The target is a CdiI immunity protein domain-containing protein from Gammaproteobacteria.

Target sequence: MTEMKLKYPESEVDFDVSPAYFIGGFDVYDREETLEVHLNTFDPNNEDEFKKIFEECFFNTRKIDALTVDHKVELVRVLKSALDKSDYDFNKILLDDHDECFYMPSEWNIVDPRCFFENIYSLINKRWK

Starting minibinder sequence: GPSEKTRERLEKVVEEFLELNPDKAKKHSAEEIVEKLMEMAEKGEDFDSAVPVDAILDYLRSQ

This is the structural model for those sequences.
């Protein structure tokens, strides 16, 4: 059976991503003295400040530069699908996970996890329209 | 420097990546790729330990 699944660019690995894909650049595990110090100067609940740091840590990265239009369309679809589910647990995505080597910046108090991802959705639609 | 836990996680992901990409496994070893990823993490480069496939591909692209 031939599957028409999107793969990572130049790879046979399935591009099976979740909304967590958007926050990987905020992962400060093992980078507490560098990335975390920098990220802790931004307020993730302030739209203008978040837009600036999301440009730096997501849009203006080599991983996004390598994506095709099809990958960006899929990322928009994945986030919209999650946002359309009223019971999707966005807070769980933001929790520190020592076993997966994932920590959000220590000073980031994200007041409303769903709104945080709604803001990301707005930013990607504007940036990739 | 990056922790031993980070190395263990990267080893798993890189080995799985190479199993799925045999043409790349002929040209690159898991040890080579893991050492490069550890260098990226040590330098504090933009490196997503939760989704390291992008970092693997970034390295291979430069080869």
């Amino acid at each position: 059976m031939t599957e028409m699944k999107l793969k990572y660019p130049e790879s046979e690995v399935d591009f099976d991503v979740s909304p967590a894909y958007f926050i990987g650049g905020f992962d400060v595990y093992d980078r507490e003295e560098t990335l975390e110090v920098h990220l802790n100067t931004f307020d993730p609940n302030n739209e203008d400040e978040f837009k600036k740091i999301f440009e730096e840590c997501f849009f203006n990265t080599r991983k996004i530069d390598a994506l095709t239009v099809d990958h960006k369309v899929e990322l928009v679809r994945v986030l919209k699908s999650a946002l359309d589910k009223s019971d999707y647990d966005f807070n769980k995505i933001l929790l520190d996970d020592h076993d997966e080597c994932f920590y959000m910046p220590s000073e980031w108090n994200i007041v409303d996890p769903r709104c945080f991802f709604e803001n990301i959705y707005s930013l990607i639609n504007k940036r990739w329209k | 420097g990056p922790s031993e836990k980070t190395r263990e996680r990267l080893e798993k992901v890189v080995e799985e990546f190479l199993e799925l990409n045999p043409d790349k496994a002929k040209k690159h070893s898991a040890e080579e790729i893991v050492e490069k990823l550890m260098e990226m993490a040590e330098k504090g480069e933009d490196f997503d330990s939760a989704v390291p496939v992008d970092a693997i591909l970034d390295y291979l692209r430069s080869q």

Every structure here, and every gain, loss or tie in binding, is a computed estimate rather than a measurement.

Step 1 is A50R. Where this edit is made, the binder's predicted affinity climbs. A50, in a binder loop, only grazes target D27 and F102, while R50 lies against target E100 and F102. The longer side chain probably fills unused space, and its charge suits these acidic surroundings. Nearby, binder D46 gains contact with target G25 and L35, though binder D48 loses its salt bridge to target K63 and binder V51 leaves target Y21. The A50R design becomes the parent.

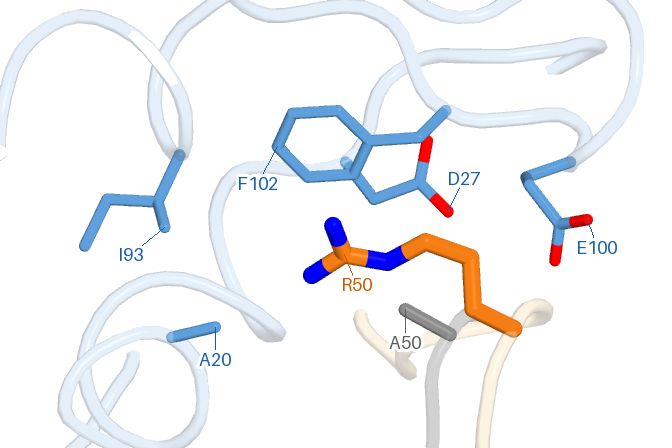
A50R near target D27, E100 and F102, with the old side chain in gray, the new one in orange and target residues in blue. Dashes in these pictures mark polar contacts in a single prediction; a bond that most other predictions lack is treated as absent in the text.

Step 2 is F17Y/V53M. With this pair, modelled binding suffers badly, and the binder cannot be placed reliably. In the parent, F17 on helix 1 rests against target V13, and V53 on helix 4 against target Y8. An added hydroxyl or a longer side chain could disturb these nonpolar contacts, but the two effects cannot be separated. The parent stays.

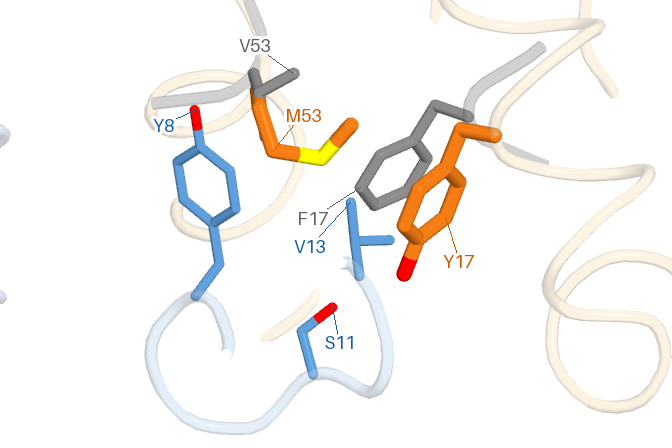
F17Y and V53M with target Y8, S11 and V13.

Step 3 is S3R/E45Y. The predicted change in binding is a large decrease, with no dependable docking. The parent's S3 hydrogen-bonds to target D30 through both backbone and side chain, a close arrangement that arginine may be too long to reproduce. Binder E45 meets target R31 through its backbone, which tyrosine could in principle also do. Either loop edit may be responsible, and neither is kept.

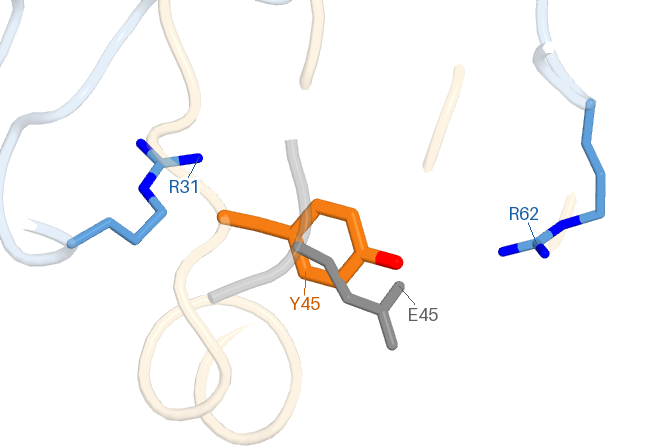
E45Y laid onto the parent's pose, near target R31 and R62.

Step 4 is N21R/V53A. Here computed affinity falls steeply, and the binding mode becomes uncertain. Binder N21 hydrogen-bonds to target S11 and the backbone of target E12, a role that likely suits a short polar side chain. Alanine at binder 53 offers less surface to target Y8. Both replacements of V53 come with a second edit, so its own importance remains open. The parent is unchanged.

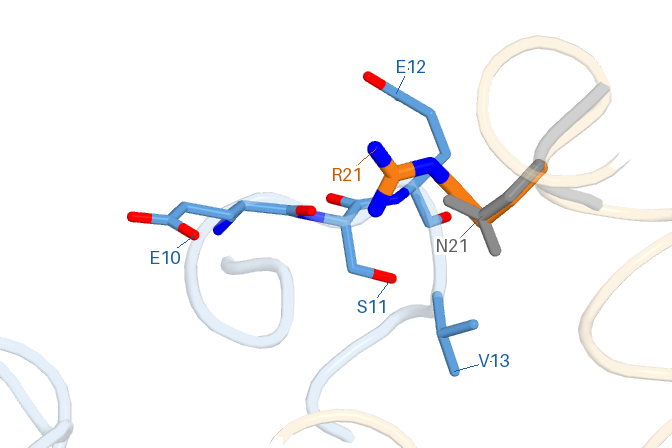
N21R laid onto the parent's pose, beside target E10, S11, E12 and V13.

Step 5 is K24W. Predicted binding suffers heavily, and no trustworthy complex emerges. K24, on binder helix 2, donates a hydrogen bond to the backbone of target E10. A slender, flexible lysine can reach a backbone carbonyl and complements this acidic loop. Tryptophan removes the charge and adds a rigid ring system, and either difference could account for the loss. K24 stays.

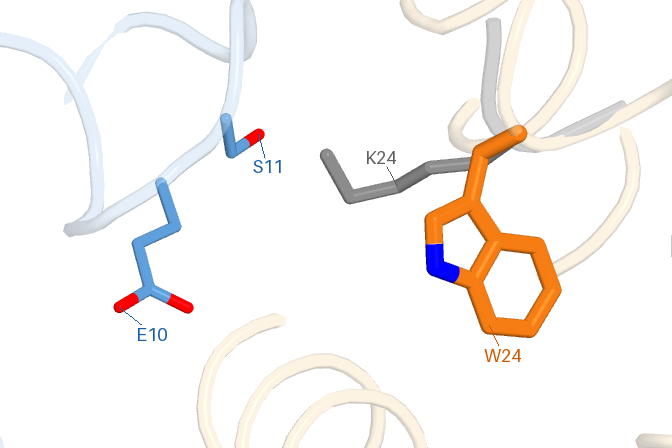
K24W laid onto the parent's pose, beside target E10 and S11.

Step 6 is K5R/N21D. The expected change in binding is an increase. On binder helix 1, K5 touches target H98, D99 and C101 and forms a salt bridge with D99. R5 gives up C101 but keeps the bridge and adds hydrogen bonds to the side chain and backbone of H98, as a guanidinium group with its several donors can. Binder D21 preserves asparagine's bonds to target S11 and the E12 backbone, and also settles against E12. Neither edit can claim the gain alone. Both join A50R in the new parent.

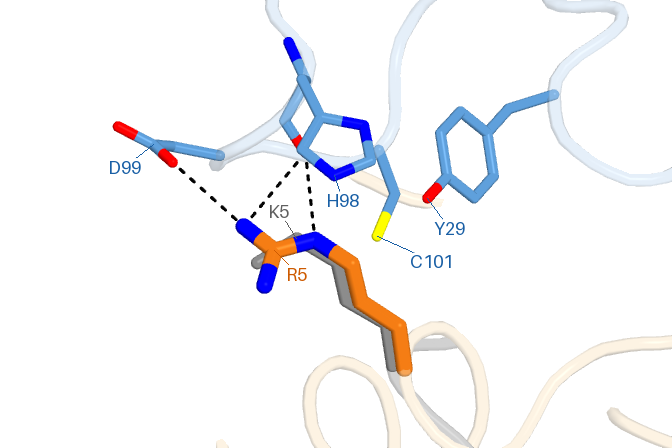
K5R with target Y29, H98, D99 and C101.

Step 7 is T6R/F17Y. With these helix 1 edits, predicted affinity drops sharply. Binder T6 hydrogen-bonds to target D30. R6 instead lies along target Y29 and bonds to its backbone, bringing positive charge close to target R31. Binder P2 picks up target Y29 and D30, but binder S3 loses a hydrogen bond to D30, and binder D46 leaves target G25 and L35. Binder Y17 still touches target V13. Weaker anchoring at D30 and charge repulsion are plausible causes, though the tyrosine may contribute. Neither edit is carried forward.

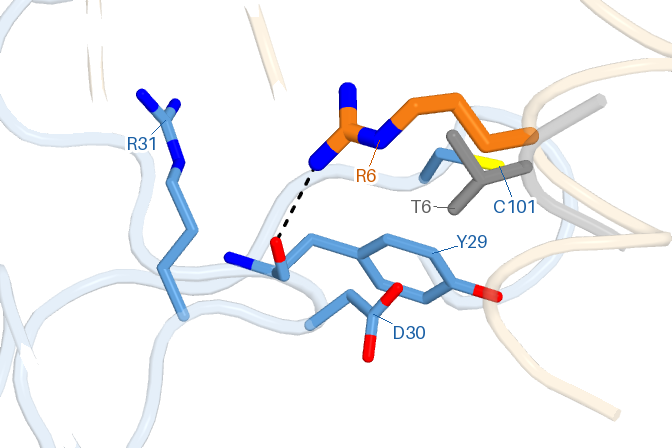
T6R with target Y29, D30, R31 and C101.

Step 8 is S49N/R61Q. For this pair, modelled binding suffers. In the binder loop, N49 keeps serine's hydrogen bonds to target D27 and R31 and adds contact with target C101, including a bond to its backbone. On helix 4, R61 has a salt bridge to target E10, whereas neutral Q61 only brushes target P9 and E10. Binder D54 also loses target Y8. The missing bridge may outweigh the additions, which include a bridge from binder E45 to target R62, but neither edit is isolated. The parent stands.

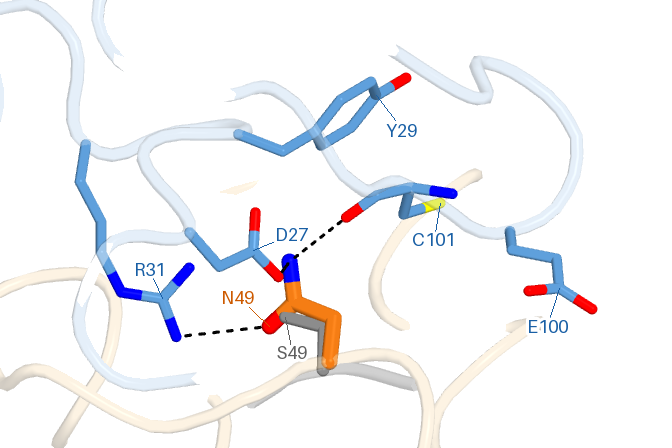
S49N with target D27, Y29, R31, E100 and C101.

Step 9 is G44V/L57I. The computed effect on binding is a large decrease, leaving the binder's position unresolved. Binder G44 sits at the edge of contact with target R31, T34 and L35, and valine would add bulk while restricting the loop backbone. Binder L57 rests against target Y8 and S11, where isoleucine's earlier branch point might fit less well. Both explanations are tentative, and both edits are dropped.

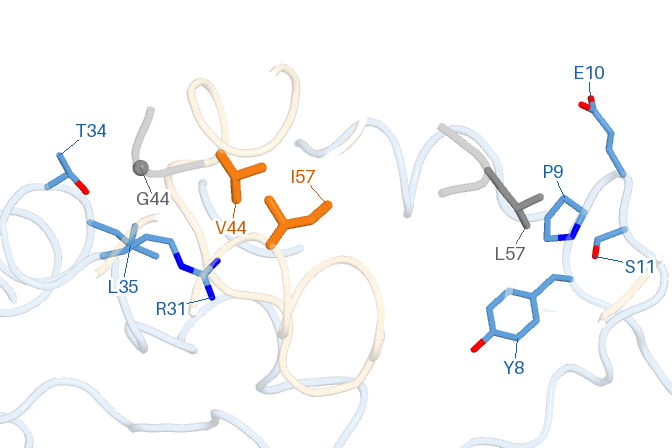
G44V and L57I laid onto the parent's pose, with target Y8, S11, R31, T34 and L35.

Step 10 is E45V. With valine in this loop position, predicted affinity slips. The binder's backbone hydrogen bond to target R31 survives, while farther away binder R9 stops lying against target E100. The local contacts do not explain the decline, although removing a negative charge near target R31 and R62 could matter. E45 is retained.

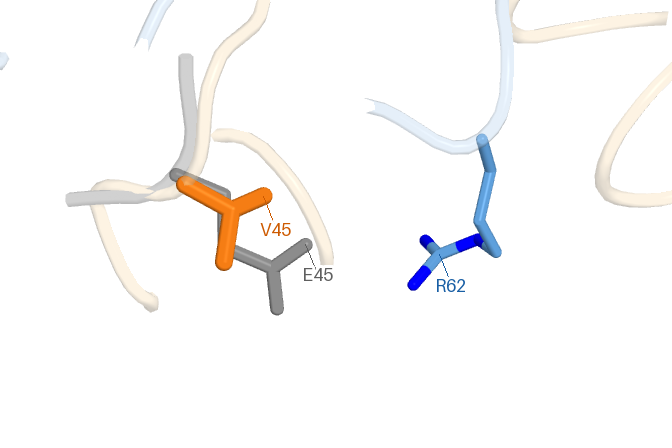
E45V near target R62.

Step 11 is A41S/D46E. Modelled binding is essentially unaffected. On binder helix 3, S41 stays as marginal to target D30 and R31 as alanine is. Binder E46 keeps aspartate's contact with target G25 but not with L35. Elsewhere, binder R5 trades its salt bridge to target D99 for a hydrogen bond to target Y29, and binder T6 nestles against target D30. These small exchanges appear to cancel, and the parent stays.

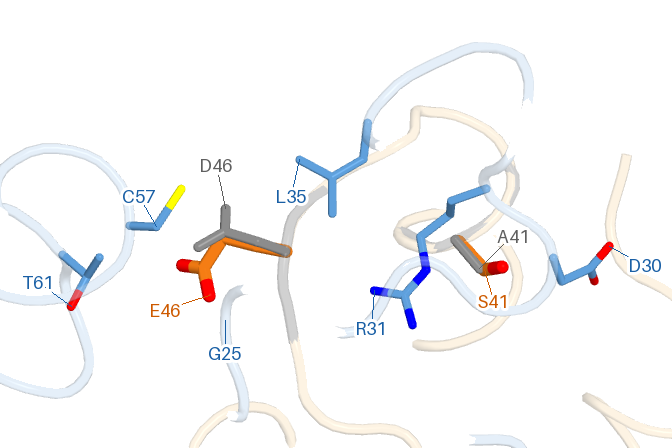
A41S and D46E with target G25, D30, R31 and L35.

Step 12 is P2K. The predicted result is a large decrease in binding, without a credible bound arrangement. Binder P2 hardly reaches target D30, so its direct contacts do not account for this. Proline may help shape the N-terminal segment that presents binder S3 and T6 to D30, but that is conjecture. The edit is set aside.

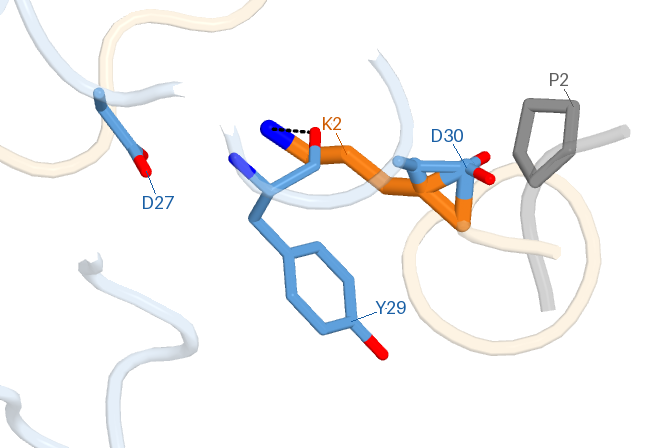
P2K near target D27, Y29 and D30.

Step 13 is F17I. Here the binder's expected affinity falls a long way. I17 still touches target V13, but binder D21 loses its hydrogen bond to target S11, and binder R5 loses its bonds to target H98. New contacts, including binder D46 with target T61 and binder F47 with target R31, evidently do not compensate. Phenylalanine's size and shape may set how helix 1 sits, so being hydrophobic seems insufficient. Since both variants with Y17 also fare poorly, the plain ring looks preferable. F17 stays.

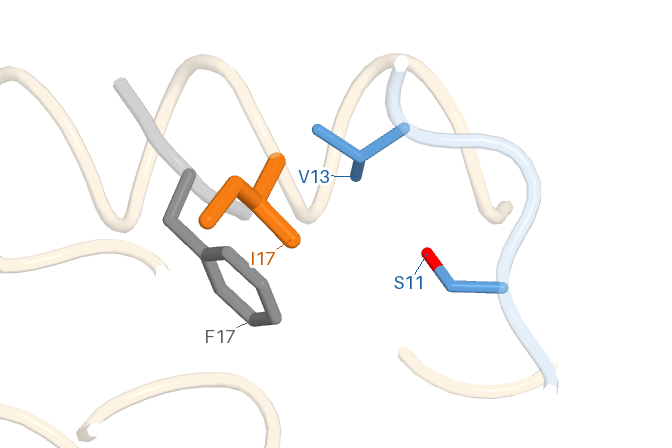
F17I with target S11 and V13.

Step 14 is P2K/T6R. In combination, predicted binding suffers, though less than with P2K alone, and a bound pose is obtained. Binder K2 touches target Y29 and D30, bonds to Y29 through its backbone and forms a salt bridge with target E32. Binder R6 again swaps target D30 for Y29 and approaches the like charge of target R31. Binder S3 loses its hydrogen bonds to D30, and binder R5 its bond to the target H98 backbone. As in step 7, new contacts around Y29 seem a poor exchange for the hold on D30. The parent is unchanged.

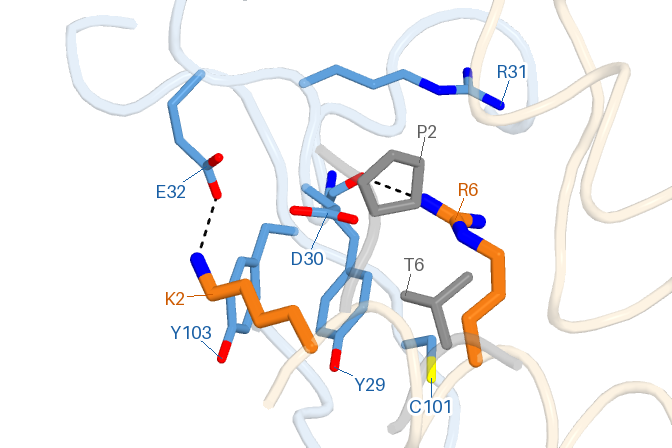
P2K and T6R with target Y29, D30, R31 and E32.

Step 15 is R5F. The computed change in binding is a large decrease, and the complex is no longer well defined. Binder R5 hydrogen-bonds to target H98 and pairs with target D99. Phenylalanine has neither donors nor charge to offer them. Because lysine also supports a bound pose, this site probably calls for a long, positive side chain. R5 is kept.

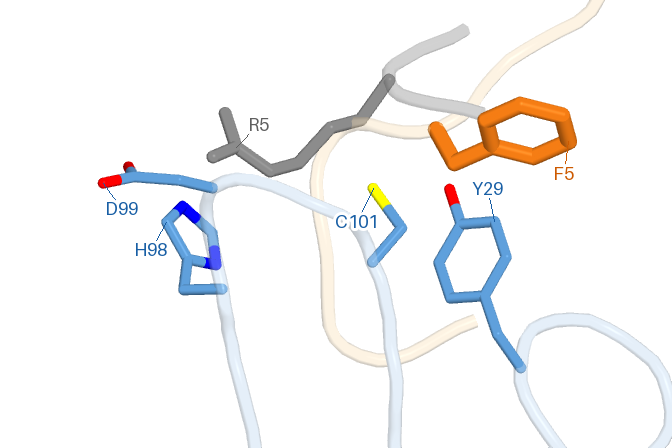
R5F with target Y29, H98, D99 and C101.

Step 16 is D54L. With this helix 4 edit, predicted affinity plunges and the docking becomes unreliable. Binder D54 sits among target Y8, Y21 and K63 and hydrogen-bonds to Y21. Two tyrosines might seem to invite leucine, but their hydroxyls and the lysine make the site partly polar. Leucine is similar in shape to aspartate, so losing the acceptor and the charge is the likely cost. D54 remains.

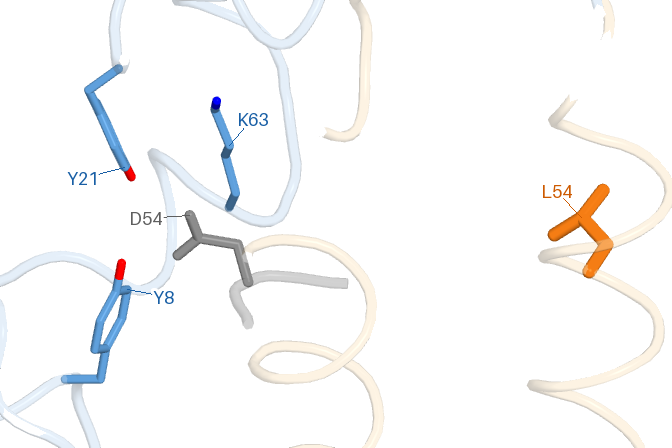
D54L laid onto the parent's pose, among target Y8, Y21 and K63.

Step 17 is G1M/F47K. Modelled binding suffers severely, with no convincing placement of the binder. Its G1 has no steady target contact, and its F47 bonds to target R31 through the backbone, so the contacts give no direct explanation. The ring may support the binder's loop, and lysine would put positive charge near R31, but G1M cannot be excluded. Neither edit is adopted.

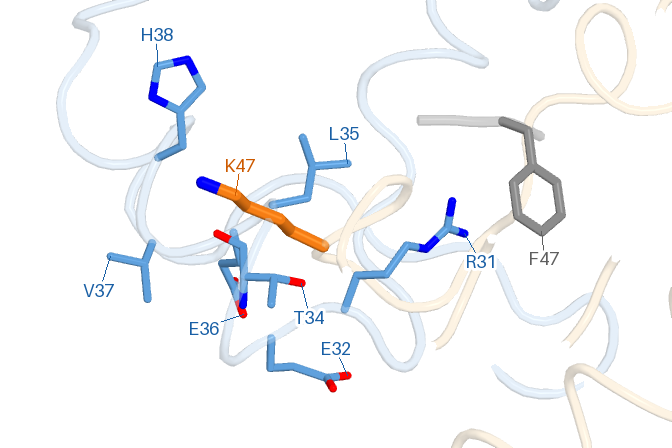
F47K laid onto the parent's pose, near target R31, E32, T34 and L35.

Step 18 is F47P/L57A. The predicted change is a large decrease in binding, and the pose is left in doubt. Proline lacks a backbone NH and constrains the loop, which could disrupt the bond from binder position 47 to target R31. Alanine at binder 57 removes most of the surface that meets target Y8 and S11. The two costs cannot be separated, and the parent stays.

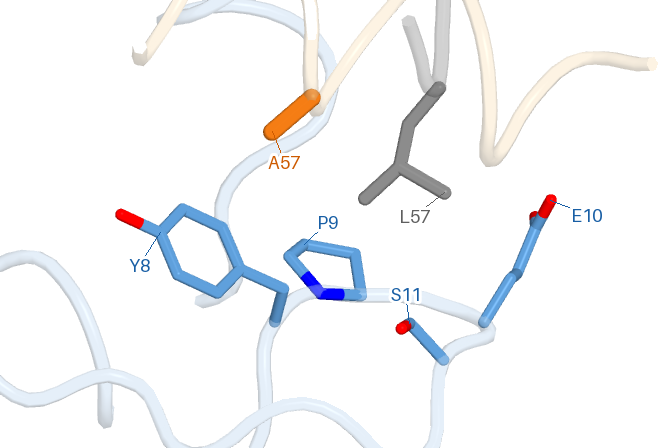
L57A laid onto the parent's pose, beside target Y8, P9, E10 and S11.

The best design overall is the parent from step 6, K5R/N21D/A50R. It is predicted to bind far better than the starting design, with a confidently modelled interface.

Final sequence: GPSERTRERLEKVVEEFLELDPDKAKKHSAEEIVEKLMEMAEKGEDFDSRVPVDAILDYLRSQ

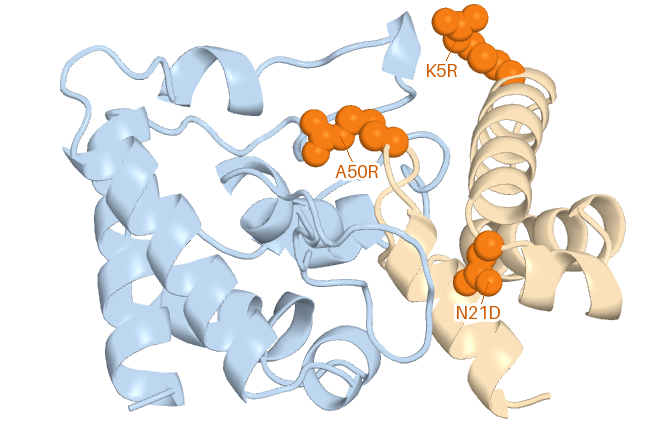
The final complex, with the target in pale blue, the binder in pale orange and the side chains that differ from the start as orange spheres.

For this target, the predictions favor long, positive binder side chains along its acidic H98 to F102 stretch: R5 at H98 and D99, R9 at E100, and R50 against E100 and F102. Of these, only R50 shows a gain by itself. Around target D27, D30 and R31, the favored design uses small hydrogen-bonding residues, binder S3, T6 and S49, together with the backbone of binder E45 and F47.

Along target Y8 to V13, the predictions favor a mixed surface. Binder F17 and L20 cover target V13, and binder V53 and L57 cover target Y8. A short polar residue at binder 21 bonds to target S11 and E12, while binder K24 and R61 engage target E10. Binder D54 supplies an acceptor for target Y21 beside K63, and binder D58 pairs with target R62.

The predictions argue against hydrophobic replacements for the binder's charged R5, K24, E45 and D54, and against reshaping F17 or replacing P2 with lysine. On evidence from paired edits only, they also disfavor arginine at binder 6, near target R31, and changes to binder F47, V53 and L57. Added contacts tend not to help when established hydrogen bonds or salt bridges are given up for them.